# Side-chain swaps in a minibinder against Giardia Trm112p-like protein

The starting design was an 86-residue minibinder that rested its second and fourth helices against the Trm112p-like protein of Giardia intestinalis. All structures and binding outcomes here were computed, not measured.

Target sequence: MHLFLLSTLTCPRKSCCTANAGFTVDVTEQAEDDAPEYNIDIVRKLASRMDYPMLYGMVGHAVEGLPPDLPDDYDSNQEFLTVLAYTLYGFIILEGSITCNSCGLVFPITEGIPRMRLPEEDADDPIRN

Starting binder: NNSKKEEFEKDLEELIEILRKYMEEKGMSEDDAEFKLEIFRFMFPIAYKKNPKKFEKFVKKAKEEGKKGDFDKAIQDIQQFLLQAQ

In silico complex, binder last:
């Protein structure tokens, strides 16, 4: 799973408030793409909308040039936005877990795919079958 | 084929509208919803290009769910499809 996709995830529990609650990620295995295709406008918007402390805590030791704090000039800082683009689109989670910050449910990531579903809704899904 | 491309573009707009309705139902701000929709607009063409047949099968299911007002189910199917298509 590419890191930029974290902002698109929704908790499958209906009672969960998914608006802006977000997810916490634990990474146990990753891969890197050194030439990712990215959208710089999405990257710029993600810079202010993501949990930057969580991002840095997750990947900051592995990504050269990623600053520990979001720069004050992030939206016009081309060097920073380039490093962030390679982070969001180039860092791929292979194994780990995702925790919903609202309800505390934990979803496993296996082979790069988070299993974002409750146990009982799989029987009639034509995409799975 | 140009007719397949036109059908994809129509299906894309229907999928985006399903996602928008879901986000409105969940009380998401218009600004946050439009931002997330930009990400989905980036992903759907990539998924279609990788496997057009699988995309066409998926979109028929998602459109049926959206017409019934089953937005929670439609979103789970959209999310699962895109995550598996990466």
């Amino acid at each position: 799973m590419h890191l930029f996709l974290l902002s698109t995830l929704t908790c499958p529990r209906k009672s969960c408030c998914t608006a802006n609650a977000g997810f916490t990620v634990d990474v146990t295995e990753q891969a890197e793409d050194d030439a990712p295709e990215y959208n710089i406008d999405i990257v710029r918007k993600l810079a202010s909308r993501m949990d930057y402390p969580m991002l840095y805590g997750m990947v900051g030791h592995a990504v050269e040039g990623l600053p520990p704090d979001l720069p004050d000039d992030y939206d016009s800082n081309q060097e920073f936005l380039t490093v962030l683009a390679y982070t969001l689109y180039g860092f791929i989670i292979l194994e780990g877990s995702i925790t919903c910050n609202s309800c505390g449910l934990v979803f496993p990531i296996t082979e790069g795919i988070p299993r974002m579903r409750l146990p009982e809704e799989d029987a009639d899904d034509p995409i799975r079958n | 084929n140009n007719s397949k491309k036109e059908e994809f573009e129509k299906d894309l707009e229907e999928l985006i509208e399903i996602l928008r309705k879901y986000m409105e139902e969940k009380g998401m701000s218009e600004d946050d919803a439009e931002f997330k929709l930009e990400i989905f607009r980036f992903m759907f063409p990539i998924a279609y290009k990788k496997n057009p047949k699988k995309f066409e099968k998926f979109v028929k299911k998602a459109k049926e769910e959206g017409k019934k007002g089953d937005f929670d189910k439609a979103i789970q199917d959209i999310q699962q499809f895109l995550l598996q298509a990466q």

On binder helix 2, F35 lay against target K45, L46 and R49, while the binder's D31, D32 and E38 formed salt bridges with that basic patch. Binder I39, F40, F42 and M43 covered the surface around target F4, L5 and T8. Helix 4 set Q79 and L83 against target L9, and the terminal Q86 hydrogen-bonded to target H2.

Each step altered the baseline, meaning the best binder so far.

## 1. Positions 31 and 38

Swapping D to A at position 31 and E to K at position 38 lowered computed binding. Both helix 2 residues lost their salt bridges, to target R49 and K45 respectively. Making the binder more positive beside a basic patch probably hurt, though neither swap was tested alone.

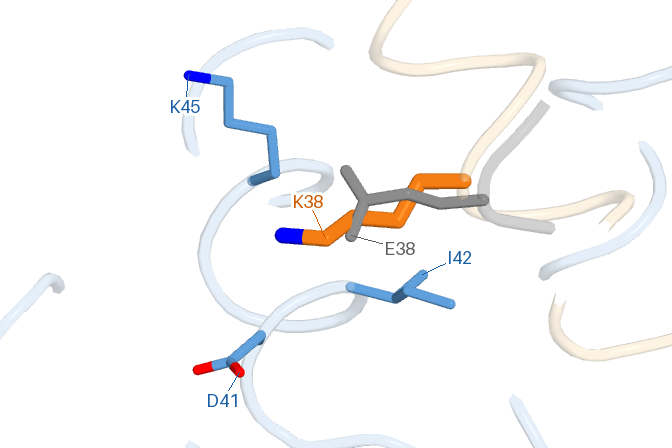
E to K at position 38 near target D41, I42 and K45, with the old side chain gray, the new one orange and target residues blue. These views use one predicted model apiece and draw its polar contacts as dashes; the text goes by what most predictions agree on, which may be fewer bonds.

## 2. Position 35

F to W at position 35 was predicted to be harmless. Tryptophan kept the packing against target K45, L46 and R49, reached S7 and hydrogen-bonded to the K45 backbone. Either large ring apparently suited this surface, and the baseline kept F35.

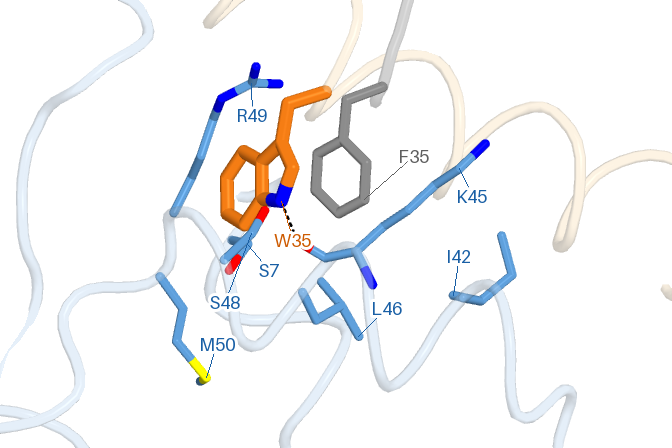
F to W at position 35, with target S7, K45, L46 and R49.

## 3. Position 57

K to E at position 57 left computed binding about level and was not kept. Neither side chain made lasting contact with the target from helix 3, which probably explained why the charge reversal was tolerated.

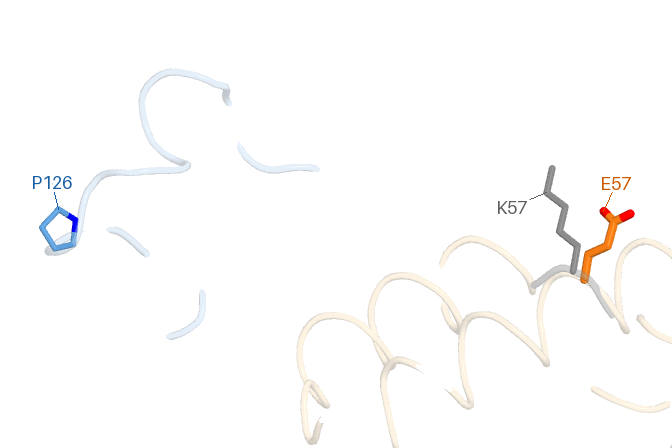
K to E at position 57, with target P126.

## 4. Position 35

With F to D at position 35, the design was predicted to bind worse. Aspartate formed salt bridges with target K45 and R49 but no longer packed against K45 or L46, and binder I39 and F42 also lost some packing. Matching the charge seemed a poor substitute for a ring covering leucine and the hydrocarbon stems of the basic residues.

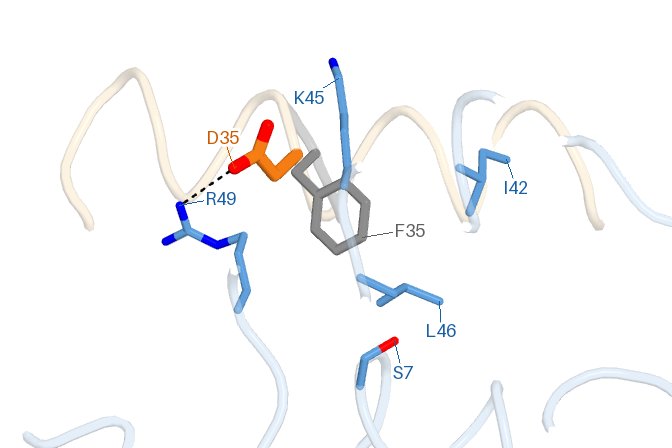
F to D at position 35, beside target K45, L46 and R49.

## 5. Positions 58 and 80

F to L at position 58 and Q to T at position 80 were together predicted to be harmless, and the baseline stayed. Position 58, on helix 3, had no lasting target contact either way, and Q80, on helix 4, had only grazed target R117. Some packing by binder I39 and F42 disappeared without evident cost.

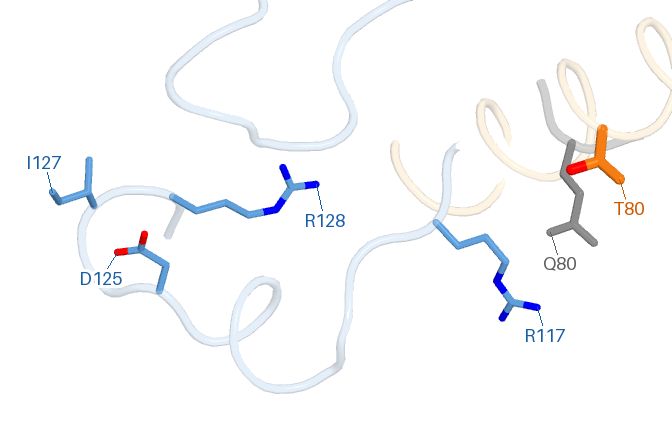
Q to T at position 80, with target R117 and I127.

## 6. Positions 76 and 83

Computed binding hardly moved after Q to N at position 76 and L to V at position 83, so neither was kept. Position 76 still only brushed target P12. The shorter V83 retained target P114 and traded M1 and L9 for L5. New contacts elsewhere, including a salt bridge from binder D72 to target K14, may have compensated.

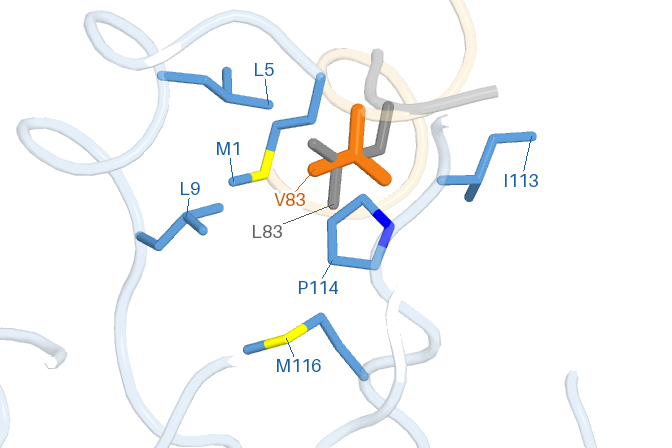
L to V at position 83, among target M1, L5, L9 and P114.

## 7. Positions 81 and 86

The pairing of F to K at position 81 with Q to N at position 86 was predicted to be harmful. N86 had a backbone hydrogen bond to target H2 but lacked glutamine's contacts with M1, L5 and G112. Position 81 did not engage the target in either form, though lysine there might have disturbed the binder's own packing.

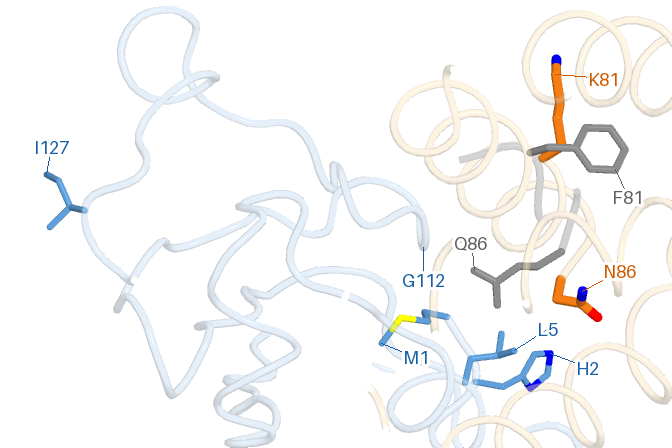
Q to N at position 86 and F to K at position 81, with target M1, H2, L5 and G112.

## 8. Positions 32 and 36

D to L at position 32 and K to E at position 36 sent computed binding down. The first removed a salt bridge to target R49, and the second a hydrogen bond to the target's S7 backbone. Only glancing contacts replaced them, so either loss could have been responsible.

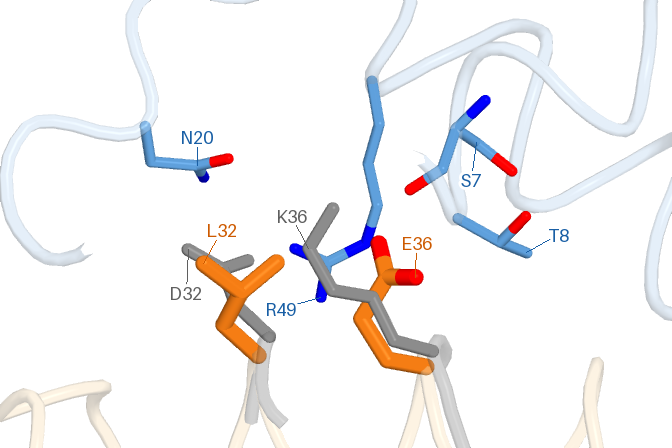
D to L at position 32 and K to E at position 36, with target S7, T8, N20 and R49.

## 9. Position 80

Q to D at position 80 was predicted to bind about as well as the baseline, which remained the starting design. Aspartate turned a faint contact with target R117 into a salt bridge. Binder I39 and F42 lost some packing, perhaps cancelling any benefit.

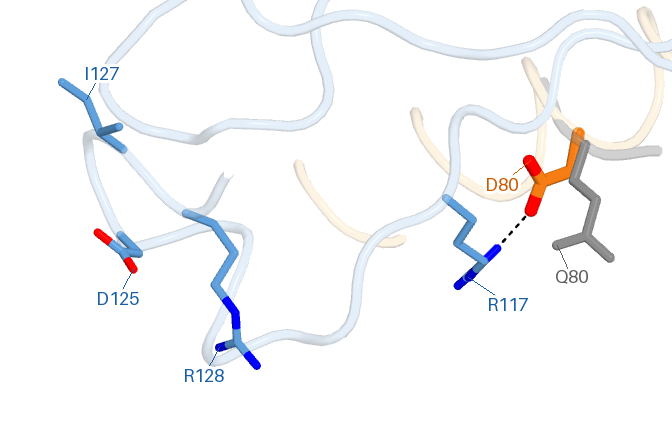
Q to D at position 80, near target R117 and R128.

## 10. Positions 84 and 86

With Q to E at position 84 and Q to F at position 86, computed binding went up, and this became the baseline. E84 lay against target I113, as glutamine had. F86 had a backbone hydrogen bond to target H2 and exchanged contacts with M1, L5 and G112 for packing against F4. A hydrophobic terminus may have suited this patch, but the swaps' contributions were not separated.

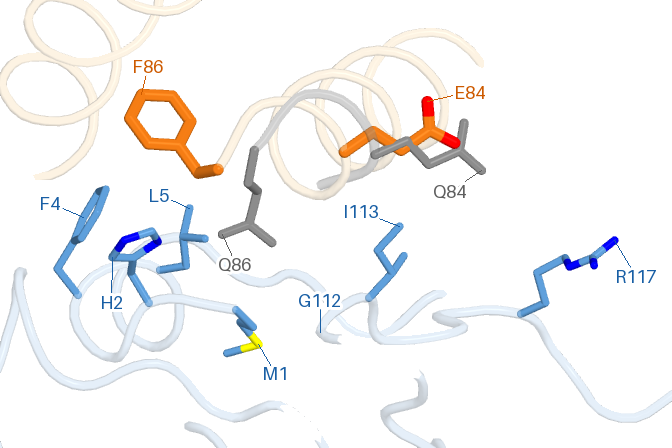
Q to F at position 86 and Q to E at position 84, with target H2, F4 and I113.

## 11. Position 38

E to L at position 38 was predicted to be harmful. Leucine packed against target I42 and K45 but could not replace the salt bridge to K45. Together with step 1, this suggested that the negative charge mattered here.

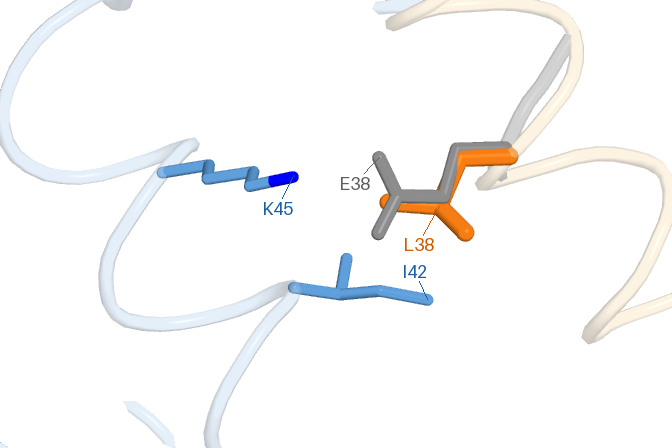
E to L at position 38, beside target I42 and K45.

## 12. Position 86

F to L at position 86 made little difference to computed binding, and F86 stayed. Leucine preserved the backbone hydrogen bond to target H2 but lost the packing against F4. That ring contact therefore seemed unnecessary for the gain in step 10.

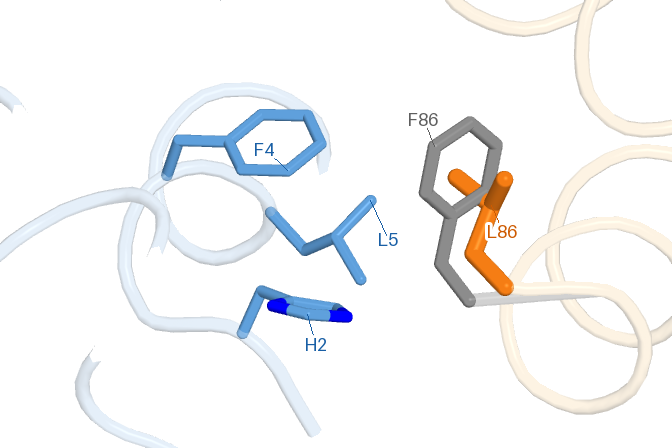
F to L at position 86, with target H2, F4 and L5.

## 13. Positions 35 and 84

A design carrying F to H at position 35 and E to I at position 84 was predicted to bind worse. The smaller, more polar histidine held on to target R49 but not K45 or L46, and I84 lost contact with target I113. The first loss echoed step 4, although either swap could have contributed.

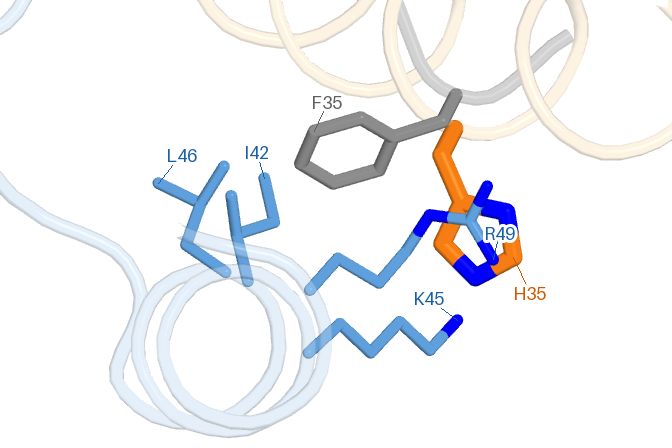
F to H at position 35, with target K45, L46 and R49.

## 14. Positions 36 and 43

After K to S at position 36 and M to W at position 43, computed binding fell. Serine lost the hydrogen bond to the target's S7 backbone, as glutamate had in step 8. Tryptophan kept target F4 but shifted from L5 to Y89. The missing bond, the added bulk or both may have been the cause.

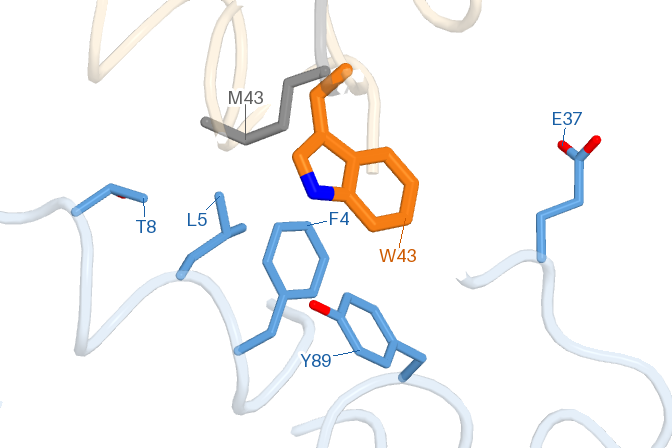
M to W at position 43, among target F4, L5 and Y89.

## 15. Position 75

I to K at position 75 was predicted to be helpful and joined the baseline. Isoleucine, on helix 4, had only grazed target T10, whereas lysine hydrogen-bonded to T10 and the T8 backbone. Binder Y22 also gained a hydrogen bond to T10, and binder Q80 settled against target R117. A long hydrogen-bond donor apparently suited these polar groups better than a branched hydrocarbon.

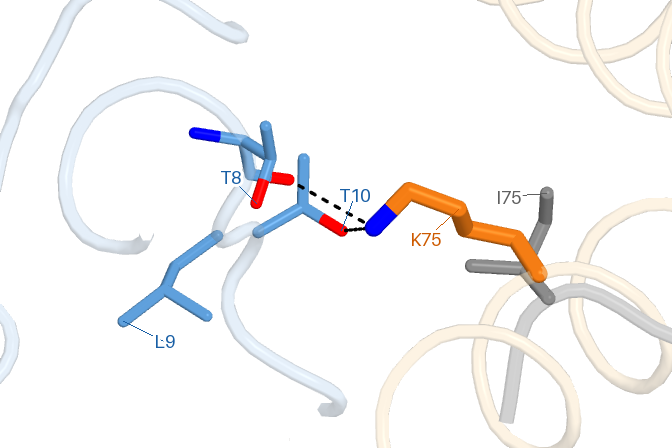
I to K at position 75, beside target T8, L9 and T10.

## 16. Position 3

S to K at position 3 was predicted to be harmless but was not carried forward. This helix 1 site stayed clear of the target, and a new contact between binder K26 and target C17 brought no evident benefit.

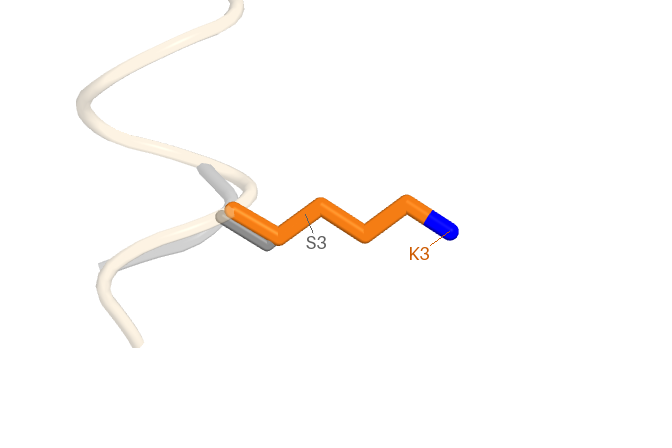
S to K at position 3, with no target residue near enough to draw.

## 17. Positions 46 and 83

I to M at position 46 together with L to V at position 83 reduced computed binding. Position 46, on helix 2, lay against target E37 either way. L83 had nestled among target M1, L5, L9, P114 and M116, but valine reached only P114. That loss was a plausible cause, yet valine had been tolerated in step 6, so the partner swap or the changed baseline probably mattered too.

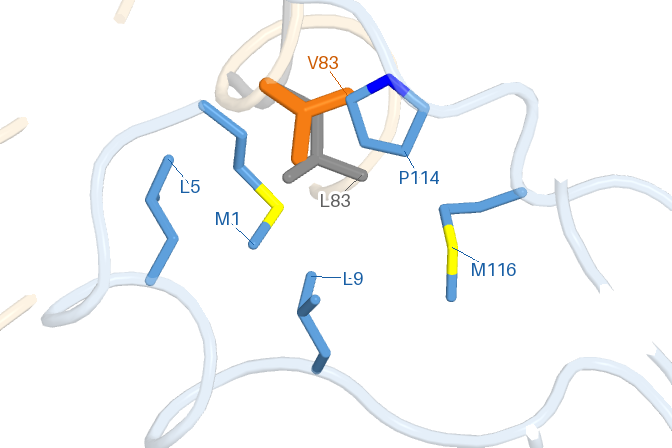
L to V at position 83, with target M1, L5, L9, P114 and M116.

## 18. Positions 33 and 76

A to I at position 33 and Q to L at position 76 left computed binding much the same, and neither was adopted. Position 33, on helix 2, stayed out of the interface. L76 kept target P12 and added T10, while binder D72 lost its contact with target K14.

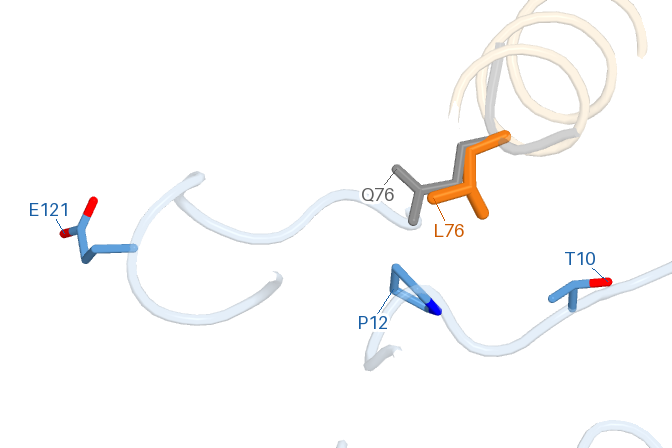
Q to L at position 76, near target T10 and P12.

## The resulting design and what the predictions favored

The best design came from step 15 and was predicted to bind far better than the start. It carried I to K at position 75, Q to E at position 84 and Q to F at position 86.

Final binder: NNSKKEEFEKDLEELIEILRKYMEEKGMSEDDAEFKLEIFRFMFPIAYKKNPKKFEKFVKKAKEEGKKGDFDKAKQDIQQFLLEAF

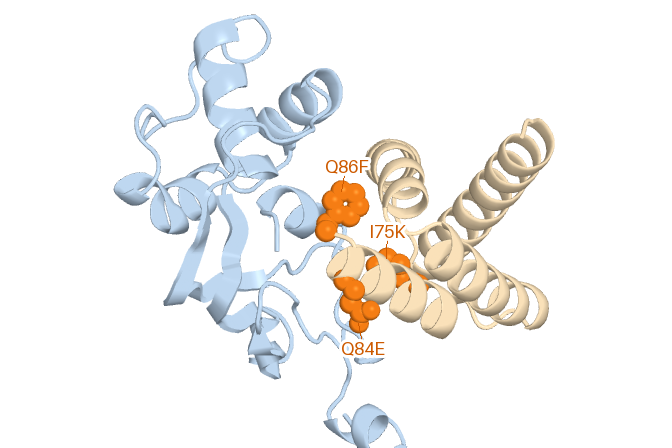
The final complex, with the target pale blue, the binder pale orange and side chains that differ from the start as orange spheres.

On binder helix 2, the predictions favored a large hydrophobic ring, F or W, at position 35 and an acid at 38 facing target K45. Hydrophobic residues at 39, 40, 42 and 43 covered the region around target F4 and T8. Keeping binder D31, D32, K36 and M43 also looked prudent, though that evidence came from paired swaps.

On helix 4 and the terminus, they favored lysine at 75 to bond with target T8 and T10, and E84 combined with F or L at 86. Binder Q79 bonded to the target's T10 backbone but was never varied, and leucine was the safer fit for the hydrophobic pocket around position 83. The clearest things to avoid in these models were trading the ring at 35 for an acid, even one that made salt bridges, and trading the acid at 38 for a hydrophobic side chain.